The target is an acyl carrier protein from Actinomycetes, one of a family of small proteins that hold growing acyl chains during biosynthesis. Its site is acidic overall and combines helical surface with neighbouring loops.

Target sequence: MNDDVYTFLTEVLADMNYDTAAVTPETELGPNGLDMESLAIAEVSIQVEDRYGVKFEEDEAEQLALMNLGQLVEEIVKRAAAVAK

The binder is an antibody Fv, starting from this sequence: VH: EVQLQESGPSLVKPSQTLSLTCSVTGDSISRDFWSWIRKFPGNKLEYMGYIIPFGRIYYHPSLKSRISITRDTSKNQYYLQLNSVTTEDTATYYCARGVYMYWGQGTSVTVSS VL: DIVLTQSPATLSVTPGDSVSLSCRASQSVKNYLHWYQQKSHESPRLLIKYAKTLASGIPSRFSGSGSGTDFTLSINSVETEDFGMYFCQQARNDLLTFGGGTKLEIK

Backbone model:
């Protein structure tokens, strides 16, 4: 697990007033977890882009909503590595 | 630090098109969430619409037939066009960044014969 | 459309009083509720985001509470610079809406 990216995501969620004390890498963004709405997921993707230069395409919101935090961390790390090239 | 500044005419005649520019400094408009809001006499706020990265656009349903929001990323500007204005469109117009908004300075527009 | 109803419309207080401003939504907005202050001849300023999170540079005498449909902005010990208009705004869906505002004025 990339601790810098995970820590950043938990800080974004806390800033959005989610209870991060119970959050784990297995916590989902969607209805079985944080139950985030589409604009909230868009906000997370914008924060990730600003911090890491990673972009998510317009049609990826549904895919992001199905992820847990661990999966999102892995995807950010993968895309950040590709951007650096 | 991000700054937003509205510009355009202060007086527009009925049936004409209102065109406003939002100039953004301190961040790229290719990122984040950019919107137009207006404040009517009497302190009523109306969210007019937004544009976000990669072209998603939303318009308030009551304005959809006559509003256009566009952008020019090379100039770091985005625009409001409101067609067929009436005196009911008299308001202070704001551009804003984000879903929790950081507002521009505002520009007063009067629609009058 | 999600309608936000703010009450009272006007609140007259003496500096030093503590006050609470109400924002009620016609349907749940979860935590997607934001508060703004607008003083005369100024642009609105973000005070509270996501119902409870204090915006950068905002004094700690401001606080927010609530979730779902009932939200409160509290000002502990009102200062003279706090007089003005206060608006709530929701962003649960694409049709962002504002409350009608509460005017905080000196008694």
């Amino acid at each position: 697990m990339n601790d810098d990216v995970y820590t950043f995501l938990t800080e974004v969620l806390a800033d959005m007033n989610y209870d991060t004390a119970a959050v784990t890498p297995e916590t989902e963004l969607g209805p079985n977890g944080l139950d985030m709405e589409s604009l909230a997921i868009a906000e997370v993707s914008i924060q990730v882009e600003d911090r890491y230069g990673v972009k998510f395409e317009e049609d990826e919101a549904e895919q992001l909503a199905l992820m847990n935090l661990g999966q999102l961390v892995e995807e950010i790390v993968k895309r950040a590595a590709a951007v650096a090239k | 630090e991000v700054q937003l500044q509205e510009s355009g005419p202060s007086l527009v005649k009925p049936s004409q098109t209102l065109s406003l520019t939002c100039s953004v400094t301190g961040d790229s408009i290719s990122r984040d969430f950019w919107s137009w809001i207006r404040k009517f006499p009497g302190n009523k706020l109306e969210y007019m619409g937004y544009i976000i990265p990669f072209g998603r656009i939303y318009y308030h349903p009551s304005l959809k037939s006559r509003i256009s929001i566009t952008r020019d990323t090379s100039k770091n500007q985005y625009y409001l066009q409101l067609n067929s204005v009436t005196t009911e469109d008299t308001a202070t117009y704001y551009c804003a960044r984000g879903v929790y908004m950081y507002w521009g300075q505002g520009t007063s527009v009067t629609v009058s014969s | 459309d999600i309608v936000l109803t703010q009450s009272p419309a006007t609140l007259s207080v003496t500096p030093g009083d503590s006050v609470s401003l109400s924002c009620r939504a016609s349907q749940s907005v979860k935590n997607y509720l934001h508060w703004y202050q607008q003083k005369s001849h100024e642009s609105p300023r973000l005070l509270i985001k996501y119902a409870k999170t204090l915006a950068s540079g905002i004094p700690s005498r401001f606080s927010g509470s609530g979730s779902g449909t009932d939200f409160t902005l509290s000002i502990n010990s009102v200062e003279t610079e706090d007089f003005g208009m206060y608006f709530c705004q929701q962003a649960r869906n694409d049709l962002l809406t504002f409350g009608g505002g509460t005017k905080l004025e000196i008694k």

Binder residues are marked HC (heavy chain) or LC (light chain) and numbered sequentially along each chain; unmarked residues belong to the target. Nothing here is measured: all structures and binding outcomes are model predictions. Each variant is built on and compared with the reference, the best design so far.

With lysine in place of HC Phe54 and asparagine in place of LC Lys52, predicted binding comes out far weaker than for the reference. The original residues, in CDR-H2 and CDR-L2, rest against Glu58 and Asn17 respectively. The variant has no reliable pose, so the contacts cannot show which mutation is responsible.

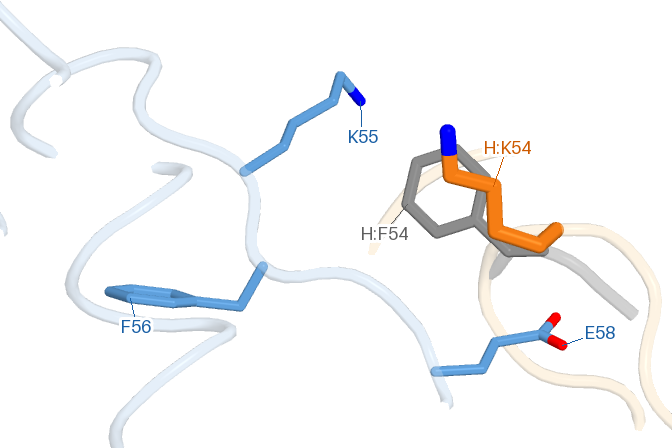
Lysine in place of HC Phe54, overlaid on the reference pose near Lys55, Phe56 and Glu58, with old side chains gray, new ones orange and target residues blue throughout the close-ups. These views use one predicted model apiece and draw its polar contacts as dashes; the description keeps to bonds found in a majority of the models.

Introducing tyrosine in place of HC Gly55 and asparagine in place of LC Lys30 lowers predicted affinity. The tyrosine only grazes the target. The CDR-L1 lysine forms salt bridges with Asp35 and Glu37 and a hydrogen bond to the Asp35 backbone, all lost with the short, neutral asparagine. This probably outweighs a new hydrogen bond from LC Tyr50 to Glu43.

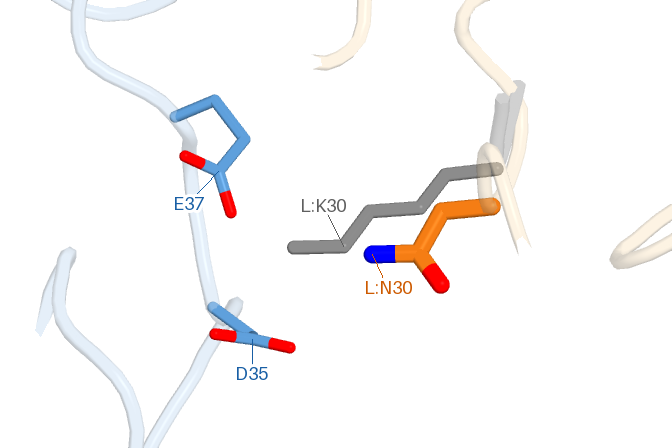
Asparagine in place of LC Lys30, beside Asp35 and Glu37.

Tyrosine in place of HC Val99, with aspartate in place of HC Tyr100, seems in the model to disfavor complex formation. In CDR-H3, the new tyrosine makes only slight contact, while the aspartate gives up a hydrogen bond to Glu43, whose charge should repel it. CDR-H2 gains packing on Leu39 and Ala42, but the light chain loses contacts with Glu37 and Ala40.

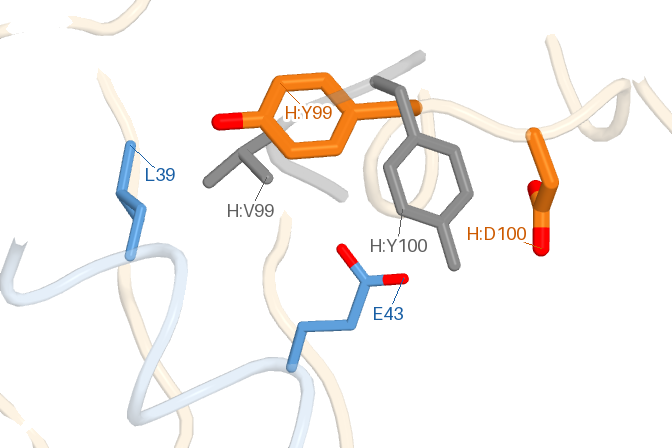
Tyrosine in place of HC Val99 and aspartate in place of HC Tyr100 near Leu39 and Glu43, with the reference overlaid on the variant's pose.

With lysine in place of HC Arg56 and valine in place of LC Tyr50, predicted target engagement is greatly reduced. No dependable pose emerges. The arginine only brushes Glu58, whereas the tyrosine lies against Met16 and hydrogen-bonds through its backbone to Asn17, making loss of the ring the likelier cause.

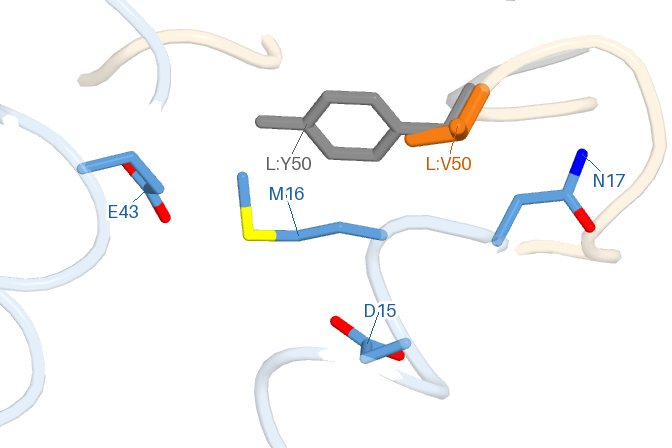
Valine in place of LC Tyr50, overlaid on the reference pose near Asp15, Met16, Asn17 and Glu43.

As a result of tyrosine in place of LC Arg92, computed affinity decreases sharply. The CDR-L3 arginine lies along Glu37 and forms a salt bridge with it; the variant cannot be placed with confidence. This lone mutation suggests that an aromatic ring cannot stand in for the charge pairing.

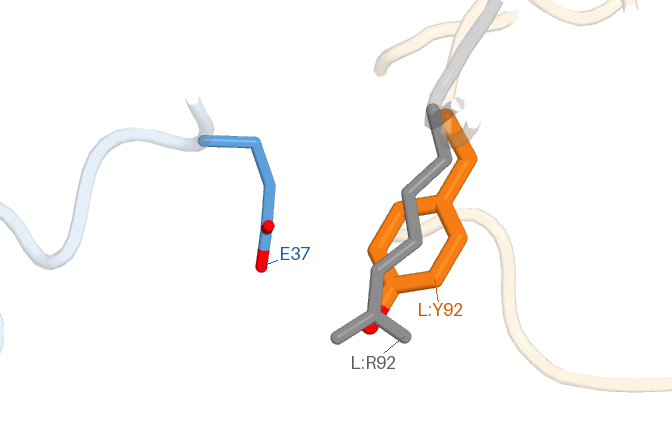
Tyrosine in place of LC Arg92, beside Glu37.

With glutamine in place of LC Asn31, predicted binding comes out stronger. Both CDR-L1 amides hydrogen-bond to the Met16 backbone, but glutamine also packs against Asn17 and Tyr18. Its extra methylene apparently extends the contact without sacrificing the bond. This variant becomes the reference.

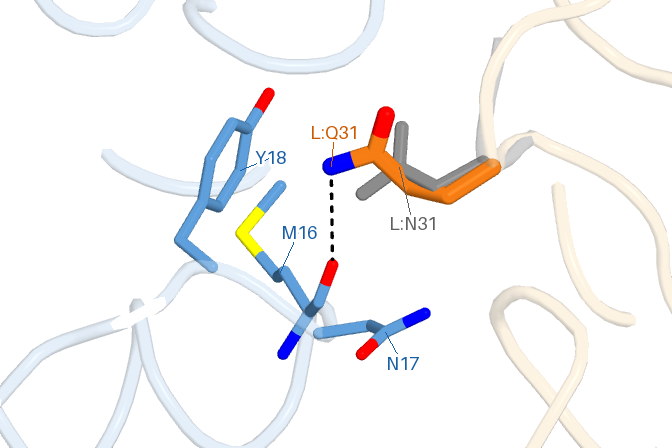
Glutamine in place of LC Asn31, beside Met16, Asn17 and Tyr18.

Introducing asparagine in place of HC Phe54 and tyrosine in place of HC Arg56 keeps predicted affinity about level. Contact with Phe56 is lost, but both new residues lie against Glu58, and HC Tyr100 gains a hydrogen bond to Gln47. The changes appear to balance, and the reference stays.

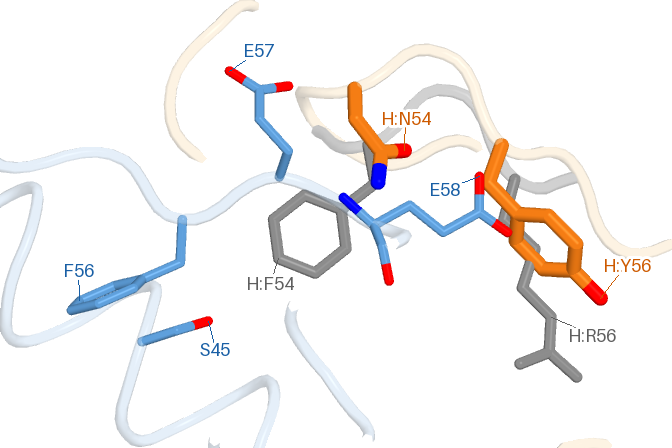
Asparagine in place of HC Phe54 and tyrosine in place of HC Arg56, near Phe56, Glu57 and Glu58.

Lysine in place of HC Phe33, with phenylalanine in place of LC Tyr50, seems in the model to strongly disfavor complex formation. The light-chain ring retains its contacts with Met16 and Asn17. In CDR-H1, however, HC Phe33 covers Leu39, Ala42 and Ile46, and lysine makes no lasting contact. A charge facing this nonpolar patch is the more plausible culprit.

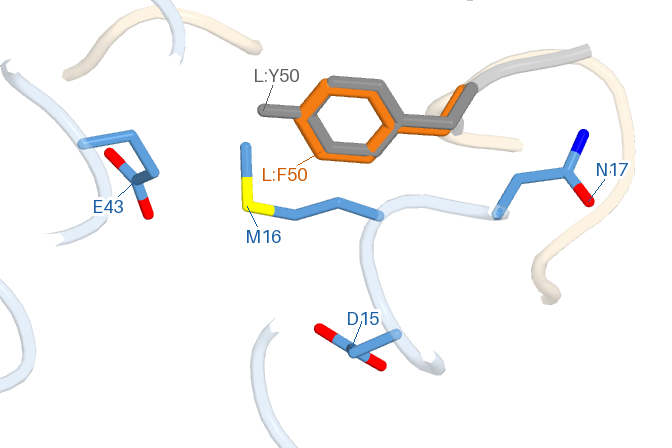
Phenylalanine in place of LC Tyr50, near Asp15, Met16, Asn17 and Glu43.

With tyrosine in place of HC Pro53 and asparagine in place of HC Phe54, predicted target engagement improves. Proline packs only against Ile46; tyrosine keeps that contact, extends onto Ser45 and hydrogen-bonds to it. The asparagine lies against Glu57 and Glu58, and HC Asp32 no longer sits close to the like-charged Glu43. Since the same asparagine appeared in a neutral pair, the tyrosine may contribute more, though it is not tested alone. Both mutations enter the reference.

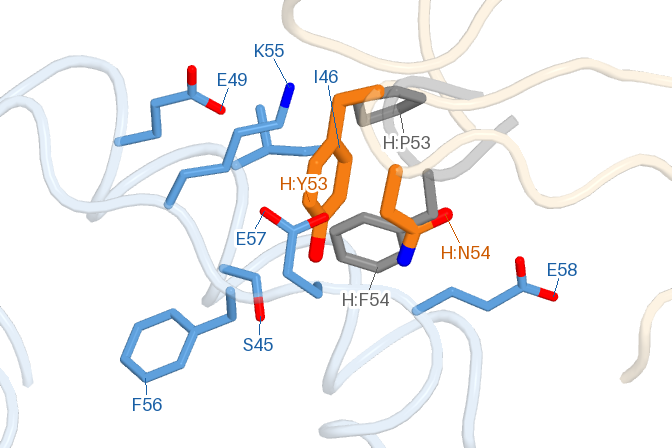
Tyrosine in place of HC Pro53 and asparagine in place of HC Phe54, near Ser45, Ile46, Glu57 and Glu58.

As a result of asparagine in place of HC Asp32 and arginine in place of HC Tyr100, computed affinity decreases. The asparagine keeps contact with Ile46 and removes a negative charge near Asp50. The arginine forms a salt bridge with Glu43, replacing the tyrosine's hydrogen bond and packing there.

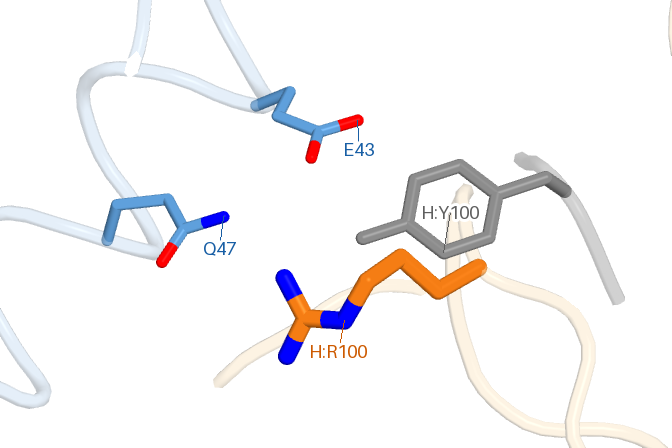
Arginine in place of HC Tyr100, near Glu43 and Gln47.

With arginine in place of HC Tyr100 alone, predicted binding also comes out weaker. The same salt bridge forms, so this mutation could account for the preceding decline. An exposed ion pair, competing with water, may be worth less than a ring that both packs and hydrogen-bonds.

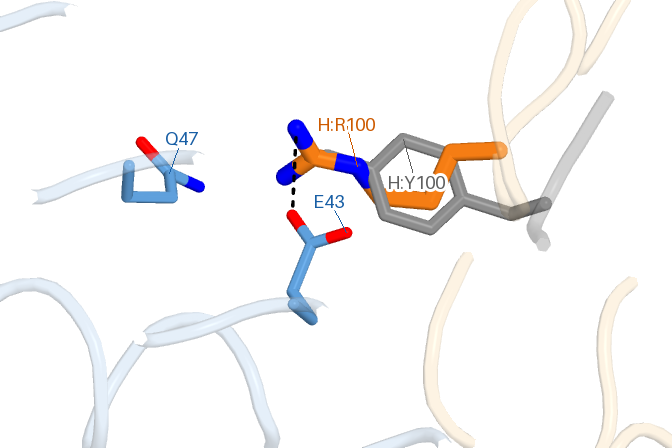
Arginine in place of HC Tyr100 as a single mutation, beside Glu43 and Gln47.

Introducing isoleucine in place of LC Ala51 and arginine in place of LC Ala91 greatly lowers predicted affinity. Like the alanines, both barely reach the target. Elsewhere, hydrogen bonds to Glu43 and Ser38 appear, while that from LC Gln31 to Met16 disappears, suggesting that the added bulk shifts the interface.

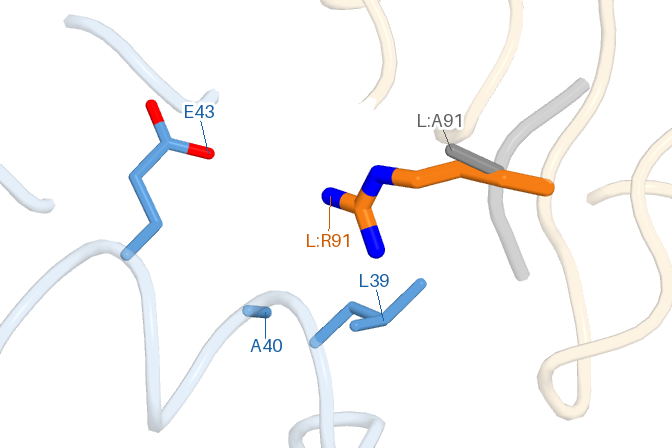
Arginine in place of LC Ala91, near Leu39, Ala40 and Glu43.

Asparagine in place of LC Thr53, with arginine in place of LC Ala91, seems in the model to strongly disfavor complex formation. The CDR-L2 asparagine keeps the hydrogen bond to the Asp15 backbone and adds another to that of Ala14, while the arginine only skims Leu39. These contacts do not explain the decline, but the arginine, shared with the previous variant, is suspect.

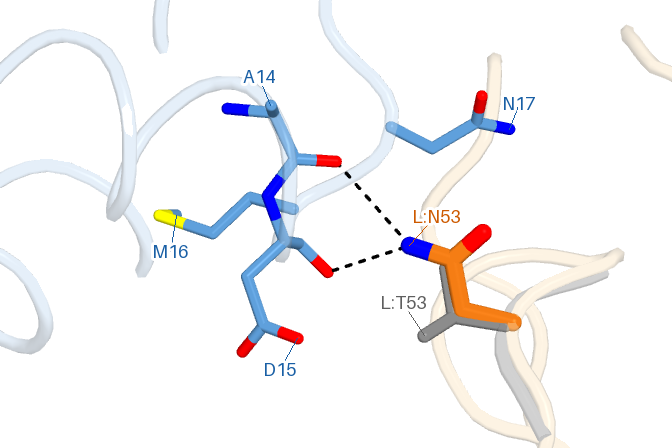
Asparagine in place of LC Thr53, beside Ala14, Asp15, Met16 and Asn17.

With arginine in place of HC Tyr100 and asparagine in place of LC Thr53, predicted target engagement is reduced. The arginine now pairs with Asp50, leaving Glu43. The asparagine again bonds to the Ala14 and Asp15 backbone, which apparently cannot offset the missing tyrosine.

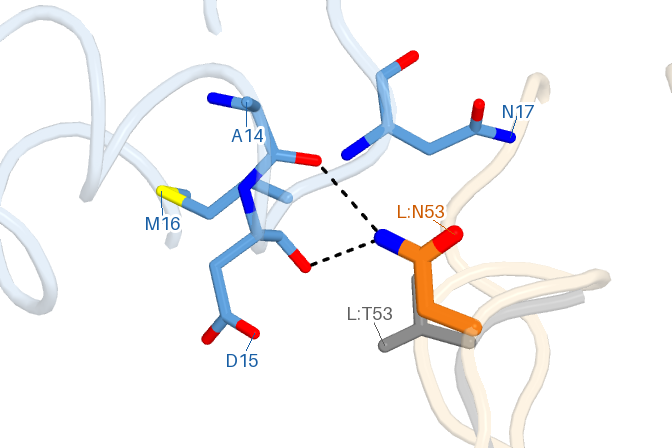
Asparagine in place of LC Thr53, from the variant with HC Arg100, near Ala14 and Asp15.

As a result of asparagine in place of HC Asp32 and leucine in place of HC Phe33, computed affinity increases. The asparagine preserves packing on Ile46 while presumably relieving repulsion from Asp50. Leucine touches Leu39 more lightly than phenylalanine does and grazes Ile46, but unlike lysine remains nonpolar. Their contributions are not separated, and both are kept.

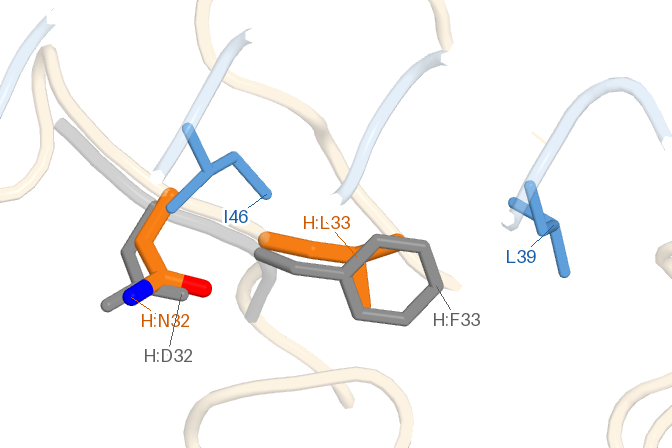
Asparagine in place of HC Asp32 and leucine in place of HC Phe33, near Leu39 and Ile46.

This variant is the best overall, with a confidently modelled interface and far stronger predicted binding than the starting design. It carries LC Gln31 and HC Asn32, Leu33, Tyr53 and Asn54.

Final sequence: VH: EVQLQESGPSLVKPSQTLSLTCSVTGDSISRNLWSWIRKFPGNKLEYMGYIIYNGRIYYHPSLKSRISITRDTSKNQYYLQLNSVTTEDTATYYCARGVYMYWGQGTSVTVSS VL: DIVLTQSPATLSVTPGDSVSLSCRASQSVKQYLHWYQQKSHESPRLLIKYAKTLASGIPSRFSGSGSGTDFTLSINSVETEDFGMYFCQQARNDLLTFGGGTKLEIK

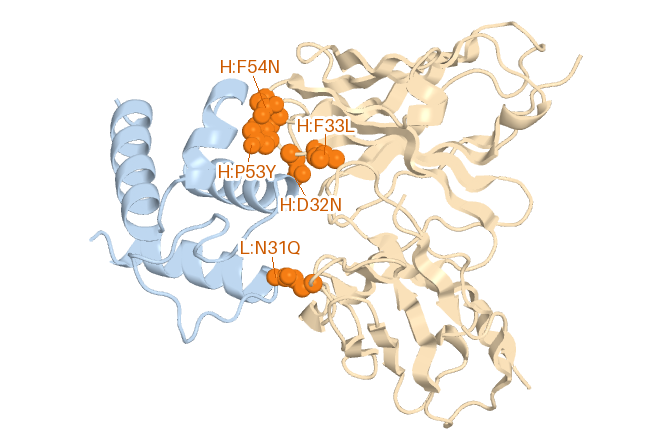
The final complex, with the target pale blue, the binder pale orange and side chains that differ from the start as orange spheres.

The predictions favor positive charge at specific places: LC Lys30 and LC Arg92, facing Asp35 and Glu37. They favor a light chain that follows the target from Asp15 to Tyr18, with hydrogen bonds from LC Gln31, Tyr32 and Thr53 and an aromatic ring at LC 50. In the heavy chain, they favor tyrosines that both pack and hydrogen-bond, at HC 53 against Ser45 and Ile46 and at HC 100 against Glu43, together with a neutral amide at HC 32 and a nonpolar residue at HC 33. Variants with either charge at HC 100, lysine at HC 33 or 54, or arginine at LC 91 all fare worse, although only arginine at HC 100 is tested alone. Even on this acidic site, the predictions do not reward positive charge indiscriminately.